Target, a response regulator receiver domain-containing protein from Pseudomonadota: MTAAPKRLEGRTVLVVEDNAEIAFELASILEEAGAAVVGPVASVQSAYDQMGDRAIETALLDVTLRNNETAFPLADALAAQRIPFVFISGQSSALMPPRYRDRAFLNKPYKSEEVIEVVLASLQAGTSPD

Starting binder, a nanobody (VHH): EVQLVESGGGLVQAGGSLRLSCAASGRTDSIFYIGWFRQAPGKERTFVARINWLRGSTYYADSVKGRFTISRDNAKNTVYLQMNSLKPEDTAIYYCAALSYDDIEFGYSYWGQGTQVTVSS

Structure prediction before any mutation:
């Protein structure tokens, strides 16, 4: 039992993304790094349903979801609970509400290492809602 | 579009073992996860274990880790839950469920009918 632990071993990450190929790619990247994935889910309501009583430690949130829904209400709820998160977008962070403009951000397209690094960084800032 | 059939439930004494099976059919190429869930009398359904259909990676609830093993047989499109060192608190209806690419909500939308596991003291 001498193998080094995977970089996200034992960590629990919520994934909210409405593009199926991207959602399942993210889940696979996180699992390969040792994380447990809550989701992936395509909506804020499904995220609430799957969180239930499972503690999550961080989240990857697509900024825009289907039917003109955004992830901001979920981000607000996570911030209120002091759970960190990272936004994913194909667009500039300058389009974010002021309260989230300096929040960690993952641009599409991304590499697997970028996903792992941004999640690790969010966990290190774990008591900060921003 | 995914059909799931559980089997292997029954009555077993504490400390015993049981193996559950979940046979998948239909659009099995769309499956991302197969999971086992259980529901004890008067309680909410809870997660037990899951396996990534293609990659084989596994994840377990803390209450079963080290006692239960989830595995798959690709040739038979079947997932197994080997349950060892069974305790009376493992008594529940066990459900197999699939999380599938073709479900617009990406939740566990395909469920079996459940199989009863009863562990006597």
């Amino acid at each position: 039992m001498t193998a080094a632990p995977k970089r996200l071993e034992g960590r629990t990450v919520l994934v909210v993304e409405d593009n199926a190929e991207i959602a399942f790619e993210l889940a696979s990247i996180l699992e390969e790094a040792g994380a447990a994935v809550v989701g992936p889910v395509a909506s804020v309501q499904s995220a609430y349903d799957q969180m239930g009583d499972r503690a999550i430690e961080t989240a990857l949130l697509d900024v825009t979801l289907r039917n003109n829904e955004t992830a901001f209400p979920l981000a607000d709820a996570l911030a209120a609970q002091r759970i960190p998160f990272v936004f994913i977008s194909g667009q500039s962070s300058a389009l974010m509400p002021p309260r989230y403009r300096d929040r960690a951000f993952l641009n599409k397209p991304y590499k697997s290492e970028e996903v792992i690094e941004v999640v690790l960084a969010s966990l290190q800032a774990g008591t900060s809602p921003d | 579009e995914v059909q799931l059939v559980e089997s292997g439930g029954g009555l077993v004494q504490a400390g015993g073992s049981l193996r559950l099976s979940c046979a998948a059919s239909g659009r099995t190429d769309s499956i991302f996860y197969i999971g086992w869930f259980r529901q004890a009398p008067g309680k909410e359904r809870t997660f037990v274990a899951r396996i990534n259909w293609l990659r084989g990676s596994t994840y377990y609830a803390d209450s079963v880790k080290g006692r239960f093993t989830i595995s798959r047989d690709n040739a038979k499109n079947t997932v197994y839950l080997q349950m060892n060192s069974l305790k009376p608190e493992d008594t529940a209806i066990y459900y197999c469920a699939a999380l599938s690419y073709d479900d617009i909500e990406f939740g566990y939308s395909y469920w079996g009918q459940g199989t009863q596991v009863t562990v006597s003291s």

The target site combines a helical face (A20, A23, F24, A27, E31, E32), a strand (A36, V37) and surrounding loops, including G39 to A42 and R66. Numbering runs sequentially along each chain, without an antibody scheme. All structures and binding effects here come from computation, not experiment.

Each mutant is built on the reference, the best design so far, and compared with it. Substitutions are always in the binder.

## Mutant 1: position 59

What does Y59R do in CDR2?

Prediction: The mutant binds worse in the model. Y59 packs against target A36, while the arginine version has no reliable pose. A flexible, charged side chain may cover this small nonpolar residue less well than a ring.

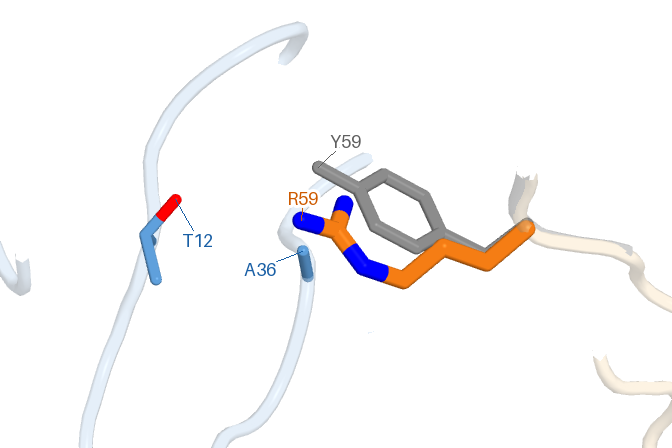
Y59R overlaid on the reference pose near target T12 and A36, with the old side chain gray, the new one orange and target residues blue. Dashes in these pictures mark polar contacts in a single prediction; a bond that most other predictions lack is treated as absent in the text.

## Mutant 2: positions 59 and 105

How does Y59W fare alongside E105S in CDR3?

Prediction: The effect is negative. In the reference, Y59 rests on target A36 and E105 grazes target R66; the mutant cannot be placed confidently. The bulkier ring or the lost negative charge could be responsible.

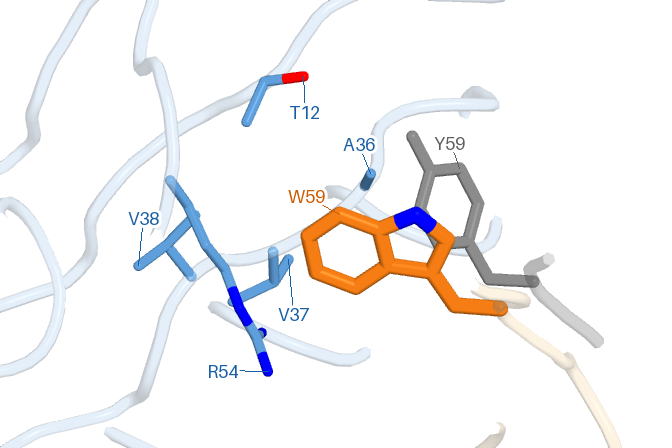
Y59W beside target T12, A36, V37, V38 and R54.

## Mutant 3: position 100

What happens with S100L in CDR3?

Prediction: Binding is less likely, by the model. S100 only brushes target F24, and the leucine mutant's pose is uncertain. So faint a contact does not explain the loss.

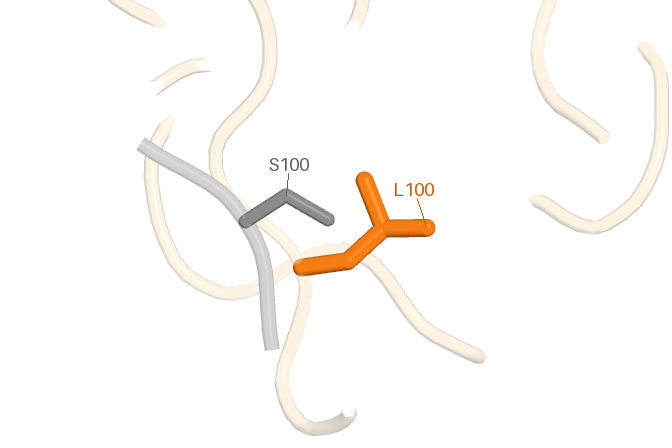
S100L, with no target residue near enough to draw.

## Mutant 4: position 101

How does Y101L change this same loop's binding?

Prediction: The nanobody is predicted to bind worse. Y101 lies against target F24, and no dependable pose emerges with leucine. Though hydrophobic, the shorter side chain may lack the reach.

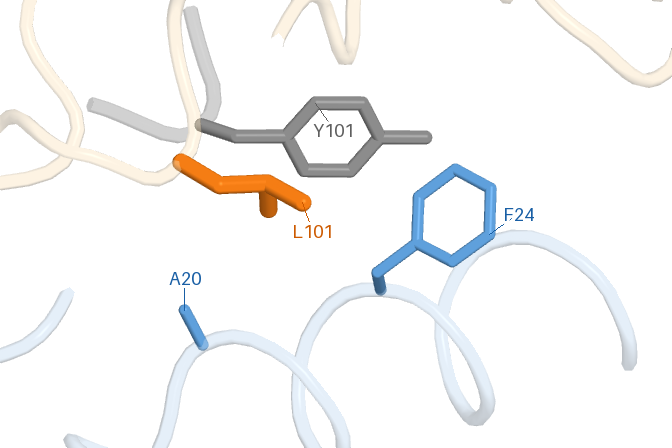
Y101L near target A20 and F24.

## Mutant 5: position 100

What is the effect of S100E?

Prediction: The predicted effect is negative, and the binding pose is unresolved. Both glutamate and leucine lose to a serine that hardly meets target F24, which suggests a constraint on size or loop shape.

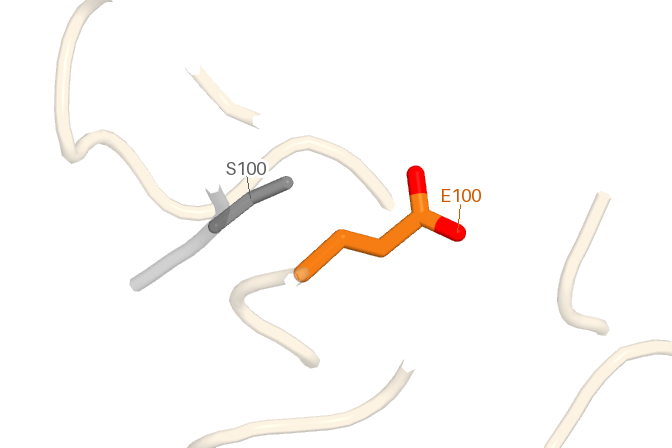
S100E, with no target residue within drawing range.

## Mutant 6: position 55

What follows from R55N in CDR2?

Prediction: This mutant is predicted to bind better and becomes the reference. R55 forms a salt bridge with target E32, whereas N55 simply packs against it. Elsewhere, binder R50 gains a hydrogen bond to the backbone of target G39, F106 reaches target E17, and S57 trades its hydrogen bond with target E31 for packing. The compact amide may let the loop settle more comfortably, outweighing the lost charge pair.

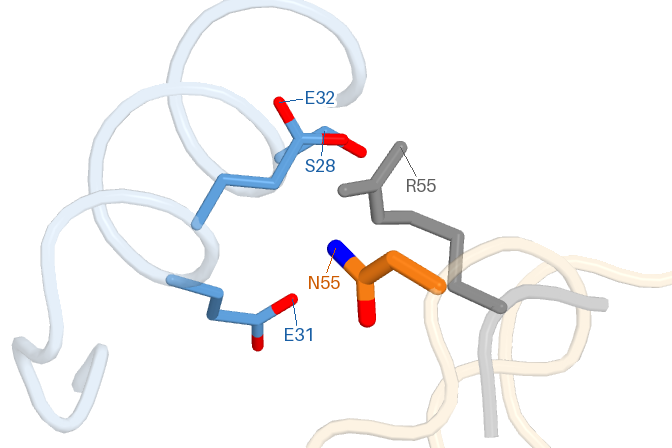
R55N beside target S28, E31 and E32.

## Mutant 7: positions 50 and 99

What comes of pairing R50Y in CDR2 with L99W in CDR3?

Prediction: Binding is far less likely, by the model. R50 hydrogen-bonds to the backbone of target V37 and G39, and L99 packs on target F24. The mutant has no trustworthy pose. Tyrosine may miss arginine's bonds, tryptophan may crowd F24, or both.

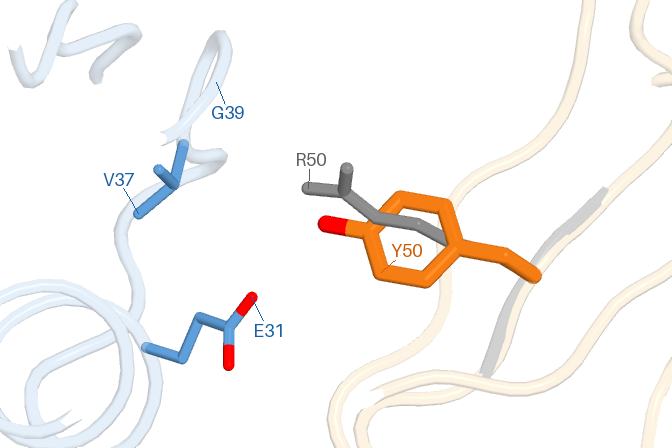
R50Y overlaid on the reference pose, near target E31, V37 and G39.

## Mutant 8: positions 99 and 100

How does CDR3 respond to L99V with S100P?

Prediction: The effect is strongly negative. L99 sits against target F24 and S100 skims it, but the model cannot settle on a pose for the mutant. Valine shortens the side chain and proline restricts the backbone; either could disturb the fit.

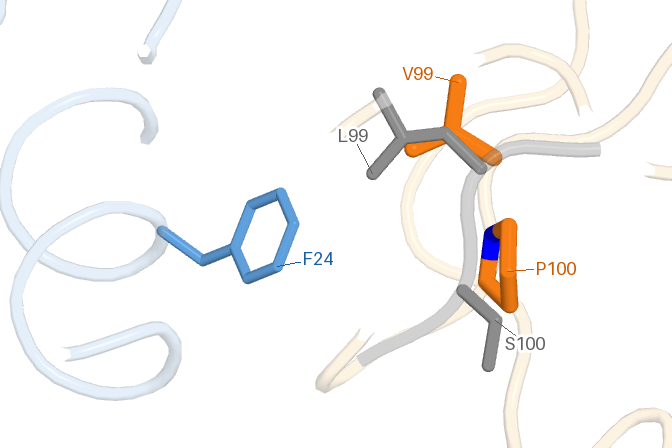
L99V and S100P near target F24.

## Mutant 9: positions 32 and 50

What does F32I in CDR1 do together with R50F?

Prediction: The mutant is expected to bind much worse, and its placement is uncertain. The substitutions remove a ring from against target F24 and A27, and the hydrogen-bond donor serving the V37 and G39 backbone. Phenylalanine's side chain cannot make those bonds, although the two changes cannot be judged separately.

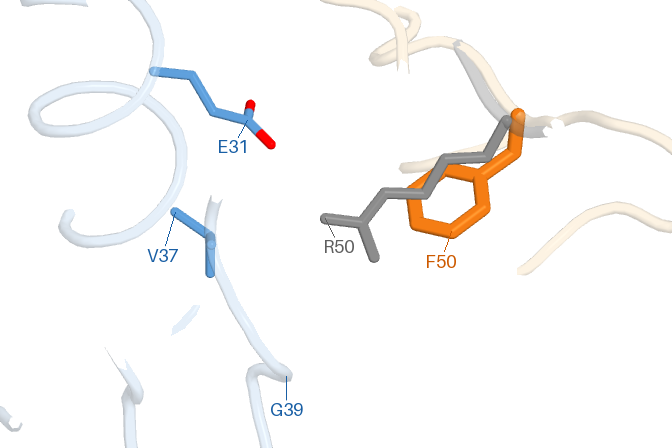
R50F laid onto the reference pose, with target E31, V37 and G39.

## Mutant 10: positions 32 and 106

What about F32S combined with F106Q in CDR3?

Prediction: Modelled binding is far worse, with no convincing pose. F32 covers target F24 and A27, while F106 nestles among A20, A23, F24 and P40 to A42, also touching E17 and D18. Polar replacements probably suit these largely hydrophobic surfaces poorly, though neither is tested alone.

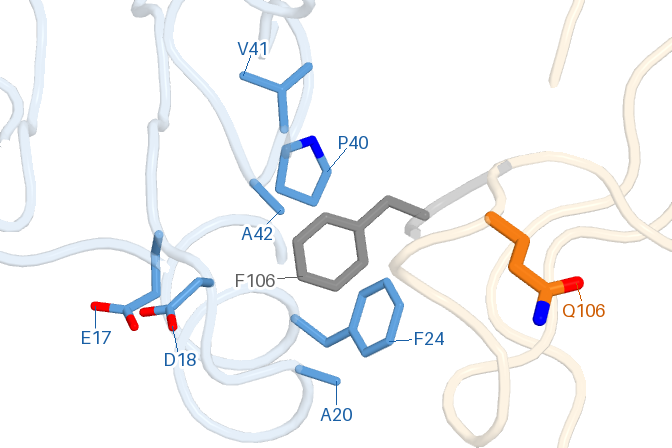
F106Q overlaid on the reference pose among target E17, D18, A20, F24, P40, V41 and A42.

## Mutant 11: positions 33 and 106

How do Y33S in CDR1 and F106R fare together?

Prediction: The pair makes binding much less likely, by the model, and leaves the pose in doubt. Serine may be too short to keep Y33's hydrogen bond to target E31. Arginine would bring charge into F106's mostly nonpolar pocket, a plausible cost despite target E17 and D18 nearby.

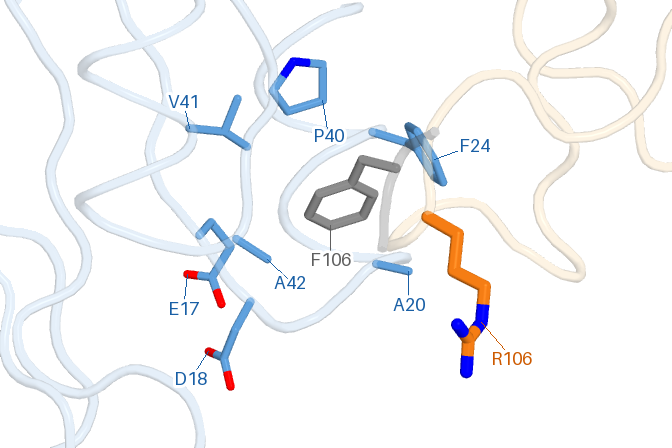
F106R laid onto the reference pose, with target E17, D18, A20, F24, P40, V41 and A42.

## Mutant 12: position 32

What does F32L do on its own?

Prediction: The predicted effect is large and negative. F32 packs against target F24 and A27, and leucine yields no reliable pose. Hydrophobicity alone seems insufficient here. A need for the broad, flat ring would also fit the isoleucine and serine mutants.

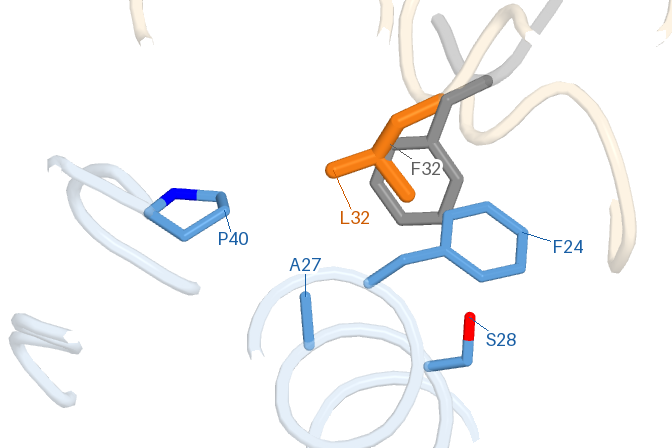
F32L near target F24, A27, S28 and P40.

## Mutant 13: position 101

What happens with Y101R?

Prediction: Binding is more likely, by the model, so R101 joins N55 in the reference. Tyrosine packs on target F24, whereas arginine only grazes F24 and A20, so contacts do not explain the gain. Given leucine's result, length or a polar tip may matter, and positive charge may suit this acidic target.

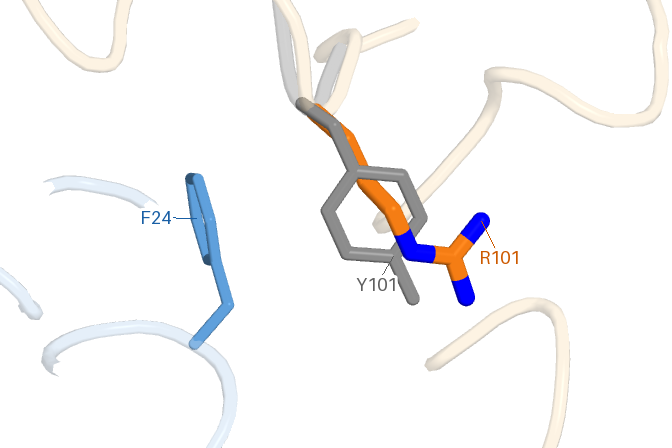
Y101R beside target F24.

## Mutant 14: positions 57 and 107

How does S57F in CDR2 fare with G107Q in CDR3?

Prediction: The effect is positive, and both substitutions are carried forward. S57 packs only on target E31, while F57 also spreads over G34, A35 and A36, small residues that leave room for a ring. Binder N55 gains a hydrogen bond to E31, and R101 now packs on target F24. Position 107 has no steady contact before or after. The broader packing is a plausible cause, but Q107 could contribute indirectly.

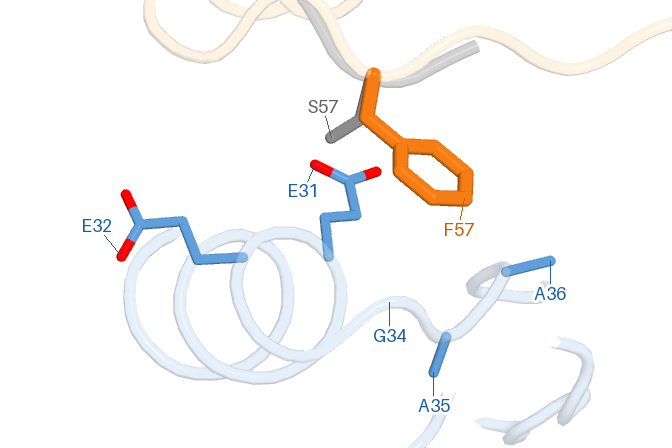
S57F near target E31, E32, G34, A35 and A36.

## Mutant 15: position 106

What is the effect of F106M?

Prediction: Modelled binding is about unchanged, and the reference keeps F106. Methionine packs on the same target residues: A20, A23, F24, P40, V41 and A42. This pocket apparently accepts a large nonpolar side chain with or without a ring.

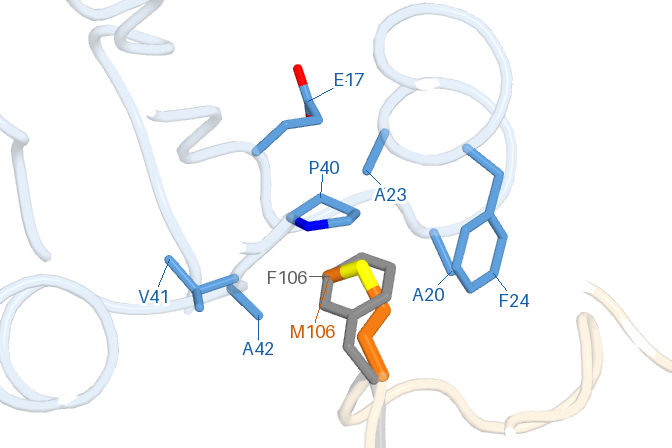
F106M among target E17, A20, A23, F24, P40, V41 and A42.

## Mutant 16: positions 55 and 57

What happens when N55R and F57S restore the original CDR2?

Prediction: The mutant is predicted to bind far worse. R55 regains its salt bridge with target E32, and S57 its hydrogen bond to E31. However, N55's bond to E31 disappears, as does F57's packing over G34 to A36. The restored polar contacts seem a poor exchange, consistent with mutants 6 and 14.

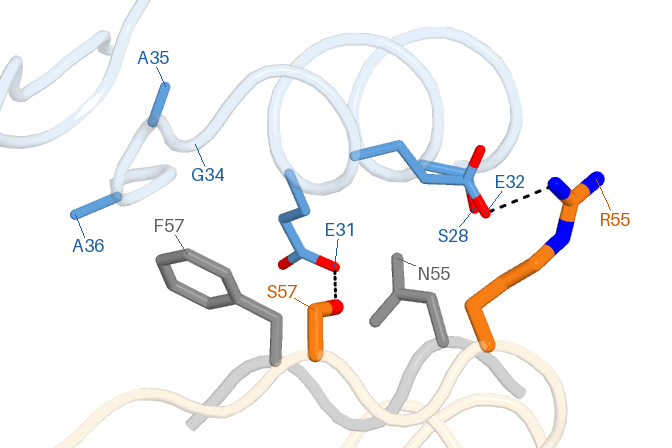
N55R and F57S near target S28, E31, E32, G34, A35 and A36.

## The resulting design

The best design is mutant 14, carrying R55N, S57F, Y101R and G107Q: EVQLVESGGGLVQAGGSLRLSCAASGRTDSIFYIGWFRQAPGKERTFVARINWLNGFTYYADSVKGRFTISRDNAKNTVYLQMNSLKPEDTAIYYCAALSRDDIEFQYSYWGQGTQVTVSS

It is predicted to bind far better than the start, with a confidently modelled interface.

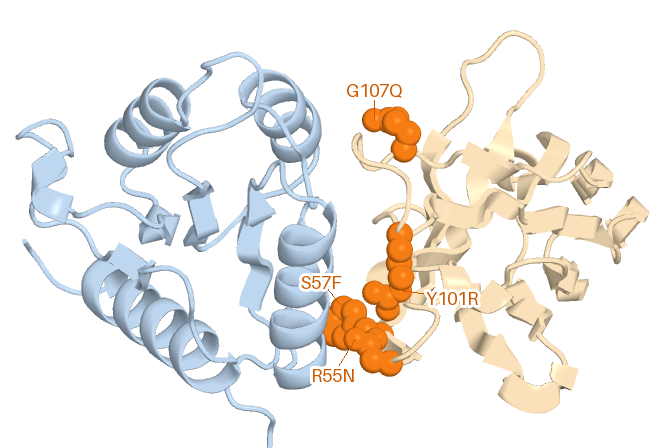
The final complex, with the target pale blue, the binder pale orange and side chains that differ from the start as orange spheres.

## What this target wants

The predictions favor close packing around target F24: phenylalanine at binder position 32, leucine at 99, and phenylalanine or methionine at 106, filling the pocket toward P40 to A42. At 101, arginine is preferred to tyrosine, and tyrosine to leucine.

Around this patch, they favor hydrogen bonds to target E31 from Y33, N52 and N55, and to the V37 and G39 backbone from R50, even though R50 sits near the like-charged target R54. F57, tested only with Q107, covers target G34 to A36, and Y59 meets A36 and R54. Target R66 takes a backbone hydrogen bond from I104 and a salt bridge from E105.

The predictions argue against leucine at 32, arginine at 59, and leucine or glutamate in place of S100. On evidence from paired substitutions only, they also disfavor aromatics at 50 and polar or charged side chains at 106. A salt bridge is no reason in itself to keep a residue: at 55, the model prefers neutral asparagine.